Swapping interface residues on a 66-residue minibinder against a bacterial prolyl isomerase

Target, a peptidyl-prolyl cis-trans isomerase from Labilithrix (possibly one domain of the full protein): MSSKVLSLSLCLLAVSCSSKGDGAGSSGEPGRYASAPPMTLDAAKTYKATLLTSKGTIELTLDAKAAPVTVNSFVFLARDRYYDGLVFHRVEAGFVIQGGDPTGTGSGGPGYTIADEANGLLHDVGAVGMAKSAAPNSAGSQFYITLSPQPSLDGRYTVFGKVASGLDVAQKIAKGDAIERITITEN
Binder, starting design: DPFARRLAEAAEIFRRYGARSYEELERVLRERGMTVRSALLGALGLNIDDPDDIDELLRALREEAR

Predicted starting complex, target first:
Amino acid sequence: MSSKVLSLSLCLLAVSCSSKGDGAGSSGEPGRYASAPPMTLDAAKTYKATLLTSKGTIELTLDAKAAPVTVNSFVFLARDRYYDGLVFHRVEAGFVIQGGDPTGTGSGGPGYTIADEANGLLHDVGAVGMAKSAAPNSAGSQFYITLSPQPSLDGRYTVFGKVASGLDVAQKIAKGDAIERITITEN
Amino acid sequence: DPFARRLAEAAEIFRRYGARSYEELERVLRERGMTVRSALLGALGLNIDDPDDIDELLRALREEAR
Repeated sequence: MSSKVLSLSLCLLAVSCSSKGDGAGSSGEPGRYASAPPMTLDAAKTYKATLLTSKGTIELTLDAKAAPVTVNSFVFLARDRYYDGLVFHRVEAGFVIQGGDPTGTGSGGPGYTIADEANGLLHDVGAVGMAKSAAPNSAGSQFYITLSPQPSLDGRYTVFGKVASGLDVAQKIAKGDAIERITITEN
Repeated sequence: DPFARRLAEAAEIFRRYGARSYEELERVLRERGMTVRSALLGALGLNIDDPDDIDELLRALREEAR
């Protein structure tokens, strides 16, 4: 009788140890990935990201035609829950909100970089772009949303989307506010 | 000197907006719906390896352009 109870407890521990890959609320880890994901997006589709934040919901339209490599990476990271629990570590009123750094310091990333994608998208209000270092092709996972038109940024950073709704939520984001989840919808 | 280089880059906003003093720069930018801070942030950009020195740069610009 005792050995059957021990076997059941061992099975429960084994199931708990497997975690089923449902690590809800897990934040990404710095250097989590060895390389950029393979291209799996269909550039003819419309991609949307729904950002659930501690201040409310921001919905983004992602431009897979204008920035296919960037959108592929962002969608991959979002679907793998890399952004879950990360914060907006840089907030500048009238300029940008910036997040997606697992370290929360502005120096972290996913373990890979992606190519810069020159396109005709401008930094209008609510533009979504990739932060990077001074080096070319150095964007990782950090992204920003512009809170006002920023023409001085045009051509310097890959713009890959825009706010479709919730710009008022973006205006209320404070440093340390969380990205609780990003849900991707494709049509 | 890394700060001196960044300050020289920051000071280019005076030339860009045709201002010879900090007060003139503020006035010109206000007419465009901007602040000196927002103009400086846009000019410096979003390089993640740049230091977080915007307040120090703004103070230095105010002192040098007096």

Structures and outcomes here are all computed, not measured, so real binding may differ. Prolyl isomerases catalyze the cis-trans interconversion of peptide bonds preceding proline. For orientation, binder residues are numbered 66 or lower, and every target residue named is above 88.

The site mixes greasy and polar surface. Phe95, Val96, Tyr144, Leu153 and Tyr157 offer hydrophobic and aromatic area; Arg90, Glu92 and Arg156 bring charge; Lys132, Ser133 and Ala134 form a loop, and Pro149, Pro151 and Ser152 lie at another edge. In the starting model, binder helix 3 (Arg37 to Leu44) and the loop after it (Leu46 to Asp49) make most of the contacts. Arg37 forms a salt bridge with Glu92, and Arg16 on helix 1 reaches Ser152. Each variant below is compared with the baseline, the best design so far.

1. Variant Leu46→Met/Asn47→His comes out level with the baseline, which stays as it was. Leu46, in the loop, packs on the target's Phe95, Tyr144 and Tyr157; Met46 keeps these and adds Val96, Ala131 and Leu153. His47 still hydrogen-bonds to Tyr157, but the backbone bond from position 47 to Tyr157 is gone. Perhaps the flexible Met gains roughly what the neighboring change costs.

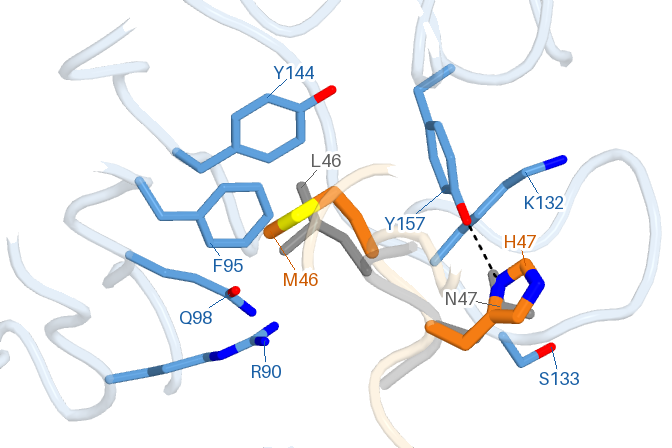
Close-up of Leu46→Met and Asn47→His near target residues Phe95, Tyr144 and Tyr157, with the old side chains gray, the new ones orange and the target blue. These views use one predicted model apiece and draw its polar contacts as dashes; the discussion ignores those that don't recur across predictions.

2. Variant Leu46→Tyr/Ile48→Leu underperforms the baseline in silico, so neither edit is kept. Both residues sit in the loop: Leu46 against Phe95, Tyr144 and Tyr157, Ile48 against Ala131, Lys132 and Ser133. The model gives no reliable placement for the variant, so there are no new contacts to compare. Tyr's bulk and hydroxyl may suit the greasy patch poorly, but the pair cannot be separated.

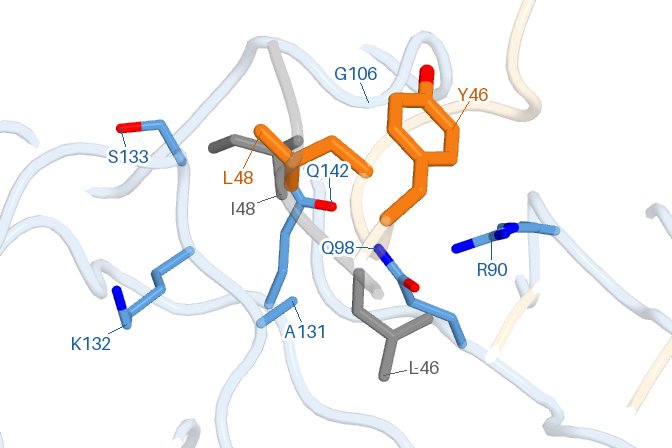
Close-up of Leu46→Tyr and Ile48→Leu, with target residues including Arg90, Ala131, Lys132 and Ser133.

3. Variant Leu41→Tyr/Asn47→Gln is strongly disfavored by the calculation, and the baseline is unchanged. On helix 3, Leu41 packs on the target's Glu92 and Phe95; in the loop, Asn47 packs on Ser133 and Ala134 and hydrogen-bonds to Tyr157. The modelled complex is too uncertain to show what replaces these contacts. Both new side chains are larger, which may be hard to fit, though either edit could be responsible.

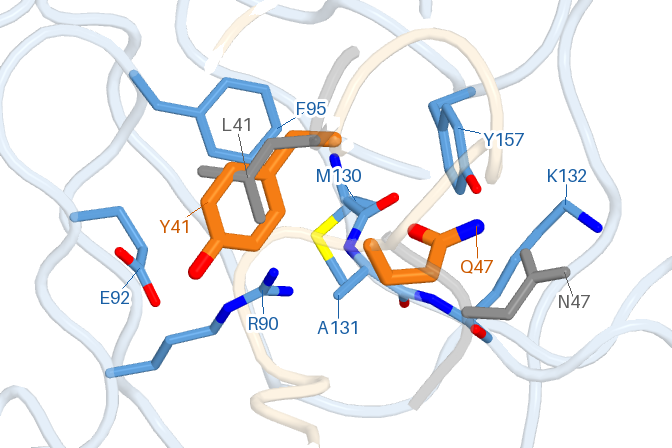
Close-up of Leu41→Tyr and Asn47→Gln, the variant laid onto the earlier design's pose, with target residues including Glu92, Phe95 and Tyr157.

4. Variant Arg16→Met/Leu46→Tyr is expected to be a weaker binder than the baseline, and is dropped. Arg16, on helix 1, hydrogen-bonds to Ser152, whereas Met16 only grazes it. Tyr46 stays on Phe95 and gains Arg90 and Val96, but no longer packs on Tyr144 or Tyr157. Met has no polar group to offer the serine, a plausible part of the loss; Tyr46 may contribute too.

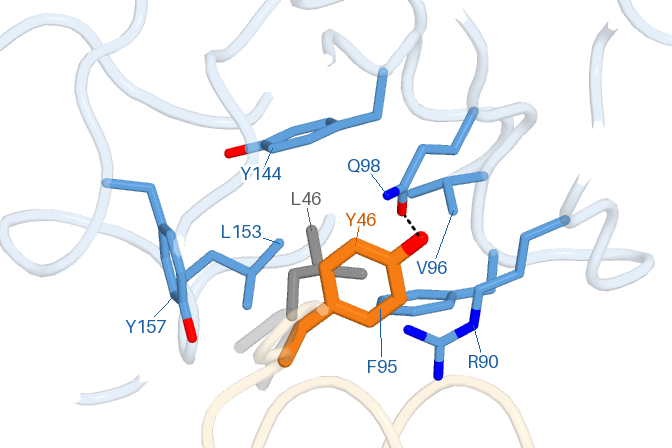
Close-up of Leu46→Tyr beside target residues Arg90, Phe95, Val96, Tyr144 and Tyr157.

5. Variant Gly42→Leu/Leu46→Trp is predicted to destabilize the complex severely, leaving the baseline in place. Gly42 sits on helix 3, where its backbone hydrogen-bonds to the target's Arg156, and Leu46 fills the greasy patch. No dependable pose emerges for the variant. Both edits add considerable bulk, so crowding is a reasonable suspicion, but not one that can be pinned on either position.

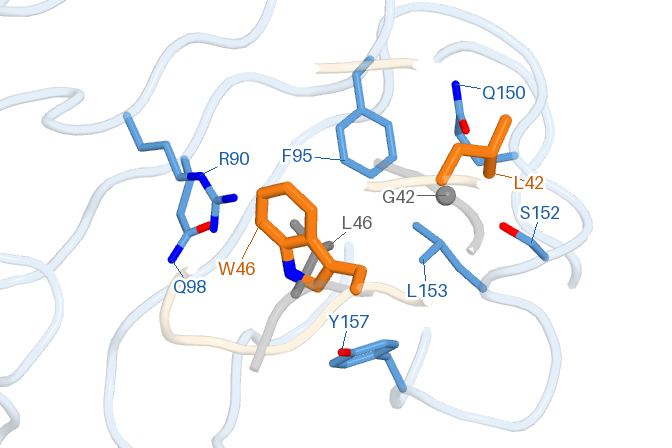
Close-up of Gly42→Leu and Leu46→Trp, with target residues including Phe95, Ser152, Leu153 and Tyr157.

6. Variant Leu41→Lys/Asp49→Met falls far below the baseline in the calculation, and neither edit is carried forward. Leu41 packs on Glu92 and Phe95; Asp49, in the loop, packs on Ser133, and its side chain hydrogen-bonds to the backbone of Ala134. The variant's contacts cannot be read with confidence. Met cannot replace the acid's hydrogen bond, which may matter, although the Lys edit came along with it.

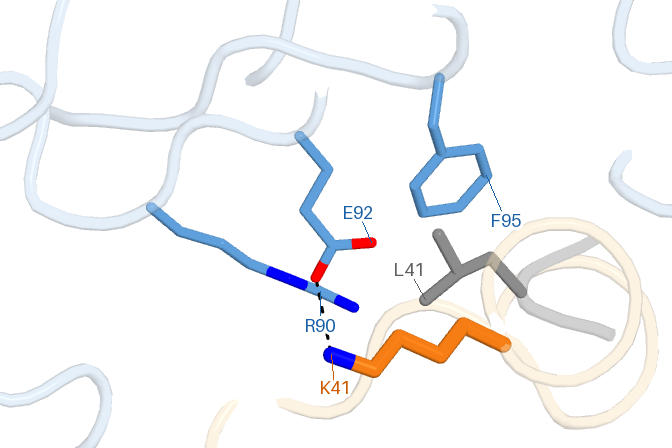
Close-up of Leu41→Lys near target residues Arg90, Glu92 and Phe95.

7. Variant Ala43→Tyr/Asp49→Gln is expected to bind far more weakly than the baseline, which remains. Ala43, on helix 3, hydrogen-bonds to Arg156 through its backbone, and Asp49 holds the Ser133-Ala134 stretch. Again the model does not settle on a binding arrangement. Gln is polar but lacks Asp's negative charge, while Tyr is much larger than Ala; either difference could be behind the drop.

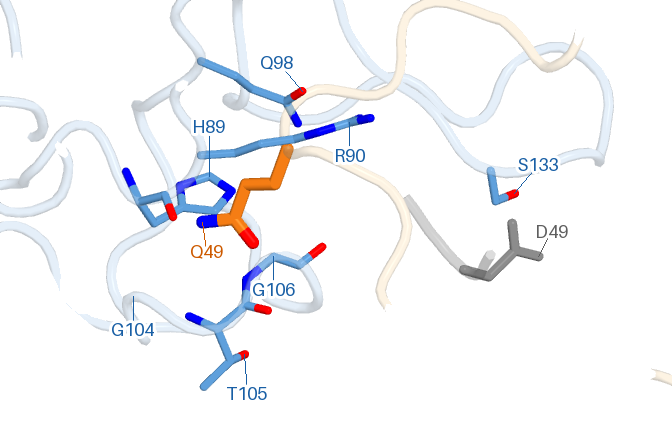
Close-up of Asp49→Gln, the variant laid onto the earlier design's pose, with target residues including Arg90, Gln98 and Ser133.

8. Variant Leu41→Phe/Gly42→Ala is heavily disfavored by the calculation, and the baseline stands. In the baseline, Leu41 rests on Glu92 and Phe95, and next to it Gly42 offers its backbone to Arg156. The variant has no trustworthy pose. Both substitutions look mild on paper, but each adds size, so this part of helix 3 may have little room to spare.

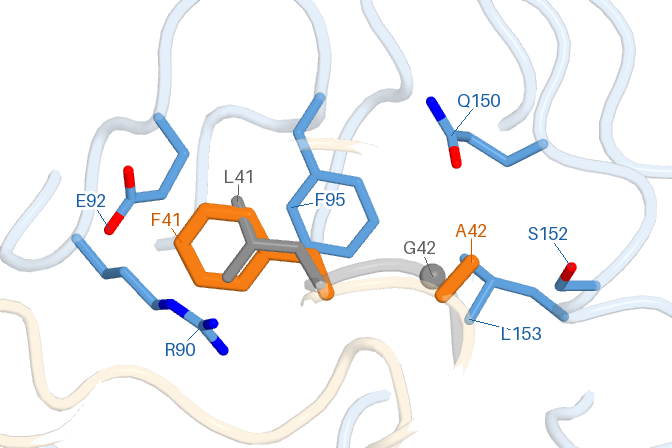
Close-up of Leu41→Phe and Gly42→Ala, the variant laid onto the earlier design's pose, with target residues including Glu92, Phe95 and Ser152.

9. Variant Asn47→Thr/Ile48→Val performs about as well in silico as the baseline, which is retained. Thr47 keeps its packing on Ser133 but loses Ala134 and the hydrogen bonds to Tyr157. Val48 gives up its listed contacts with Ala131, Lys132 and Ser133 for a backbone hydrogen bond to Arg90. Elsewhere, Arg16 gains packing on Ser152, Met34 on Pro149 and Leu46 on Leu153, which may offset the losses.

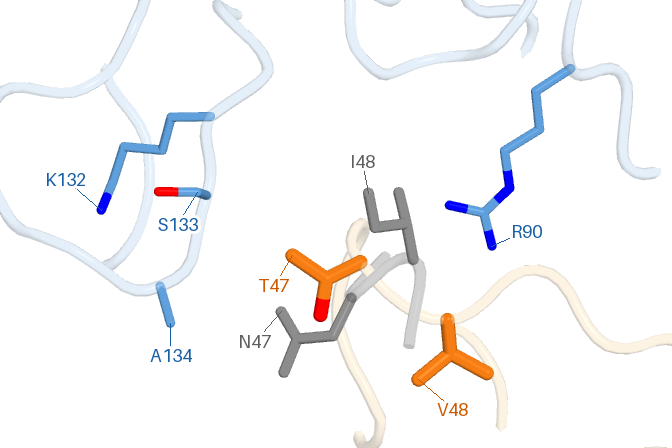
Close-up of Asn47→Thr and Ile48→Val, the old binder laid onto the new pose, with target residues Arg90, Lys132, Ser133 and Ala134.

10. Variant Ala43→Leu/Asp49→Glu outperforms the baseline in silico, so both edits carry forward. Leu43 preserves the backbone hydrogen bond to Arg156. Glu49 still packs on Ser133, and its side chain still bonds to the backbone of Ala134. Beyond the edits, Ser38 gains a backbone hydrogen bond to Gln150, and Leu46 now packs on Leu153. Keeping the acid's charge probably helps preserve the loop contact, but the gain cannot be assigned to one edit.

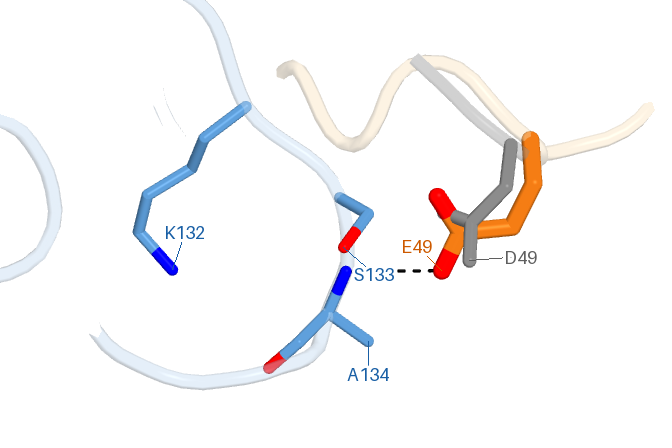
Close-up of Asp49→Glu near target residues Lys132, Ser133 and Ala134.

11. Variant Gly33→Thr/Gly42→Val is predicted to be a far weaker binder than the new baseline, and is discarded. Gly33, in a loop, makes only light contact with Ser148 and Pro149, while Gly42's backbone bonds to Arg156. The variant's pose is unresolved. Both edits put a branched side chain where there was none, and that added bulk may be what hurts.

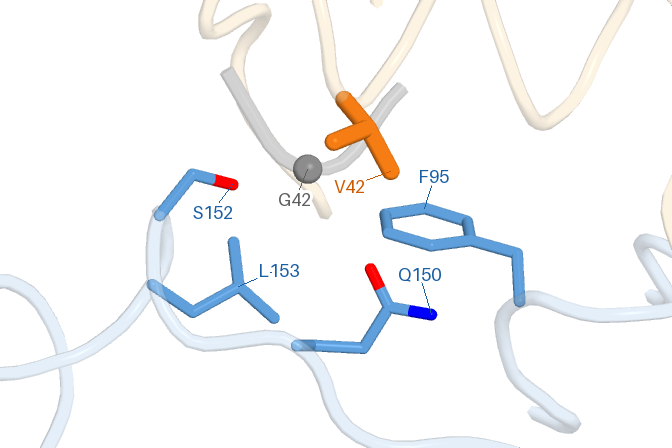
Close-up of Gly42→Val, with target residues Phe95, Gln150, Ser152 and Leu153.

12. Variant Arg16→Leu/Leu44→Thr is disfavored by the calculation, and the baseline does not move. Arg16 packs on Ser152, but Leu16 hardly meets it. Leu44, late in helix 3, bonds through its backbone to Arg156, and Thr44 keeps only a marginal contact there. As with Met16 earlier, an uncharged, greasy side chain may be a poor match for the serine, though Thr44 could equally share the blame.

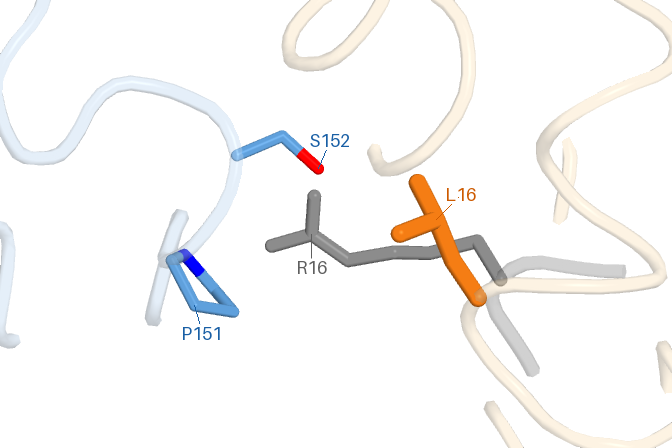
Close-up of Arg16→Leu near target residues Pro151 and Ser152.

13. Variant Leu46→Met/Ile48→Trp is predicted to stabilize the complex relative to the baseline, and both edits are kept. Met46 retains all of Leu46's packing, on Phe95, Val96, Tyr144, Leu153 and Tyr157, and adds a backbone bond to Arg90. Trp48 also shows a backbone bond to Arg90, but no longer the contacts with Lys132 and Ser133. Position 47 loses its packing on Ala134 and its backbone bond to Tyr157. These mixed contacts do not explain the gain.

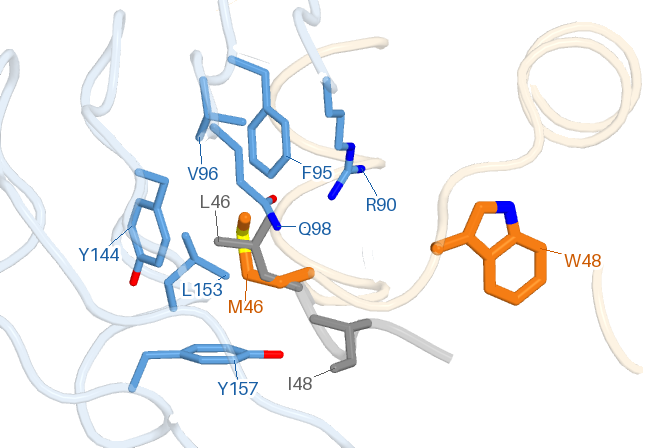
Close-up of Leu46→Met and Ile48→Trp, with target residues including Arg90, Phe95, Tyr144 and Tyr157.

14. Variant Ala39→Asn/Gly42→Tyr drops far behind the baseline in silico, and neither edit survives. Ala39, on helix 3, lightly touches Gln150; Gly42 again supplies its backbone to Arg156. No firm pose is available for the variant. Tyr is a drastic enlargement of glycine, so a clash is plausible, but Asn39 has not been tested separately.

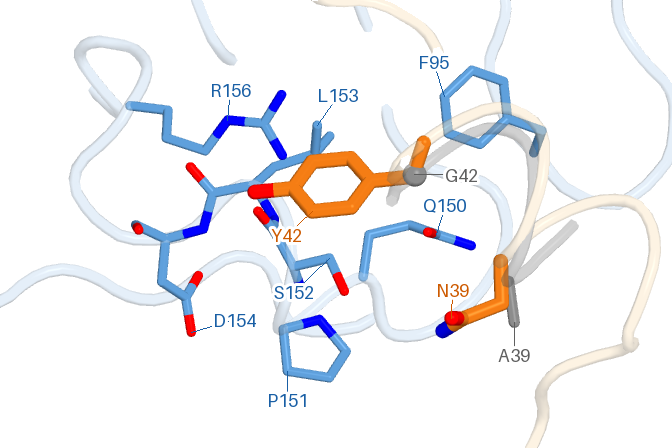
Close-up of Ala39→Asn and Gly42→Tyr, the variant laid onto the earlier design's pose, with target residues including Gln150, Ser152 and Arg156.

15. Variant Arg16→Lys/Ile54→Val is favored by the calculation over the baseline, and both edits are carried forward. Lys16 keeps the packing on Ser152 but loses Arg's hydrogen bond. Position 54, on helix 4, has no steady target contact before or after. Leu43 now packs on Ser152, and Asn47 regains Ala134 and its backbone bond to Tyr157, while Met46 and Trp48 lose their bonds to Arg90. Lys at least retains the positive charge, but the source of the gain stays open.

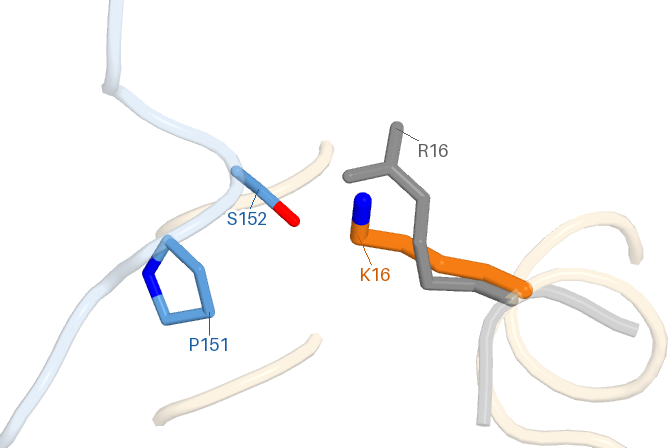
Close-up of Arg16→Lys near target residues Pro151 and Ser152.

16. Variant Gly42→Asn/Leu44→Ile is expected to be a much weaker binder than the baseline, which holds. Yet Asn42 keeps the backbone bond to Arg156 and adds packing and a hydrogen bond to Ser152, and Met46 gains contacts with Gln98, Ala131 and Lys132. On the other side, Lys16 loses Ser152, and Met34 loses Pro149 and Pro151. Extra size at position 42 may push neighbors away, but the contacts alone do not account for so large a drop.

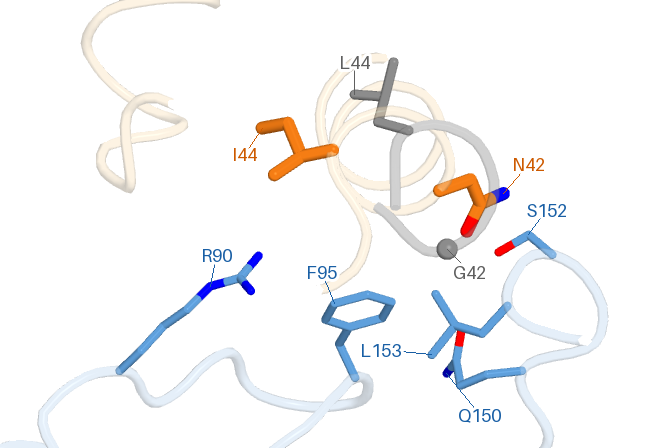
Close-up of Gly42→Asn and Leu44→Ile, with target residues including Arg90, Phe95 and Ser152.

17. Variant Met46→Phe/Asn47→Ala underperforms the baseline by a wide margin in silico, and is not adopted. Phe46 keeps Met's contacts and adds Gln98 and Ala131. Ala47, however, keeps only Ser133, losing Ala134 and both hydrogen bonds to Tyr157, and Trp48 loses its packing on Ala131 and its backbone pairing with Lys132. Ala has no polar side chain to bond with Tyr157, which may contribute, alongside any strain from Phe46.

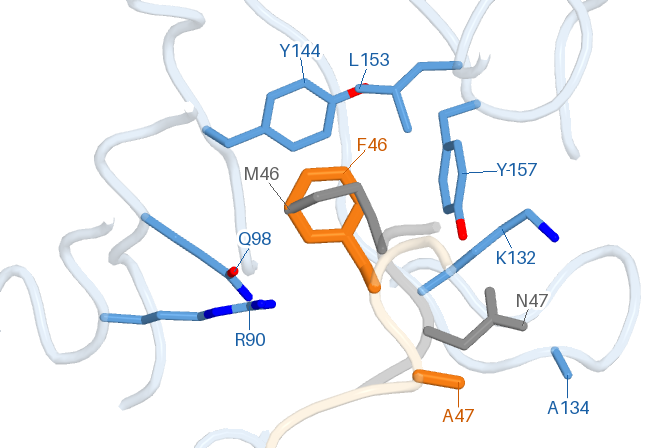
Close-up of Met46→Phe and Asn47→Ala, with target residues including Lys132, Ala134, Tyr144 and Tyr157.

18. Variant Leu43→Phe/Met46→Ser is strongly disfavored in the calculation, and the baseline remains. Leu43 packs on Ser152 and bonds through its backbone to Arg156, while Met46 covers Phe95, Val96, Tyr144, Leu153 and Tyr157. The variant's own contacts cannot be modelled reliably. Ser is small and polar, so it could hardly cover that greasy patch, a likely factor, though Phe43 may also do harm.

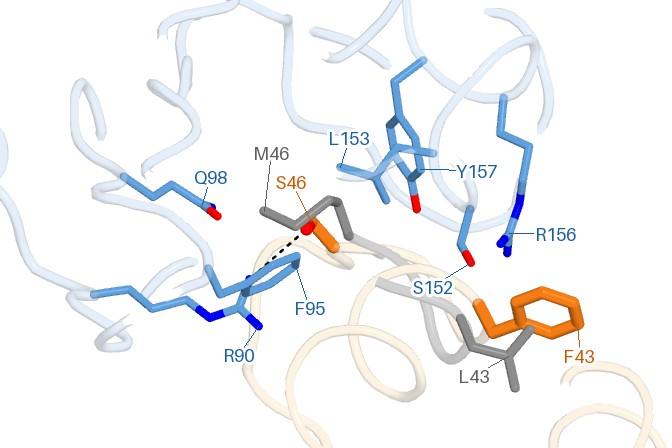
Close-up of Leu43→Phe and Met46→Ser, with target residues including Phe95, Ser152, Leu153 and Tyr157.

The best design overall is therefore the variant from paragraph 15, carrying Arg16→Lys, Ala43→Leu, Leu46→Met, Ile48→Trp, Asp49→Glu and Ile54→Val. It is predicted to be a far stronger binder than the starting design.

Final design: DPFARRLAEAAEIFRKYGARSYEELERVLRERGMTVRSALLGLLGMNWEDPDDVDELLRALREEAR

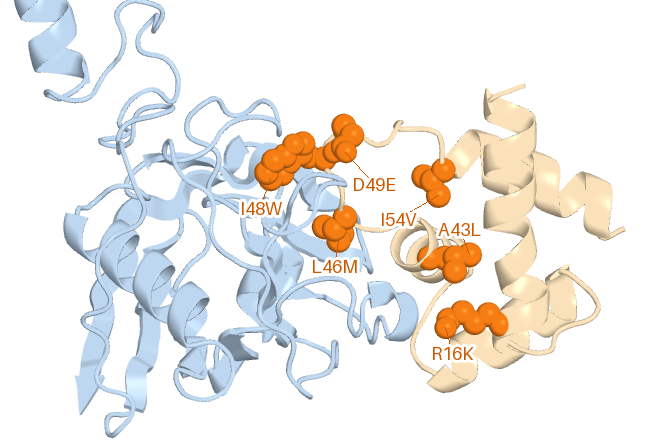
The whole final complex, target pale blue and binder pale orange, with the side chains that differ from the start shown as orange spheres.

What does this target want from a binder? The predictions favor a flexible, unbranched hydrophobic residue at position 46, against Phe95, Val96, Tyr144, Leu153 and Tyr157. Met is accepted there, while variants with Tyr, Trp, Phe or Ser all fare worse, always alongside a second edit. Next to it, Trp48 belongs to the best design and packs on Gly106, Ala131, Lys132, Ser133 and Gln142 in the final model, though it arrived together with Met46.

Position 49 appears to need an acid to reach the backbone of Ala134: Glu is accepted, and both variants without the charge fail. At position 47, Asn is the safest choice, since it binds Tyr157; His and Thr are tolerated in their pairs, while the Gln and Ala variants do badly.

On helix 3, keep Gly42: five different replacements, down to Ala, all sit in strongly disfavored variants. Keep Leu41 against Glu92 and Phe95 as well, since Tyr, Lys and Phe fare no better. Leu suits position 43, whereas the variants with aromatics there fail. Near Ser152, position 16 seems to prefer a positive charge to a plain greasy chain. Arg37's salt bridge with Glu92 was never varied, but opposite charges make it sensible to retain; Asp52, a like charge close to Glu92, is an untested spot worth a look.

Because every variant paired two edits, these are leanings rather than proofs, and testing the edits singly would sharpen them.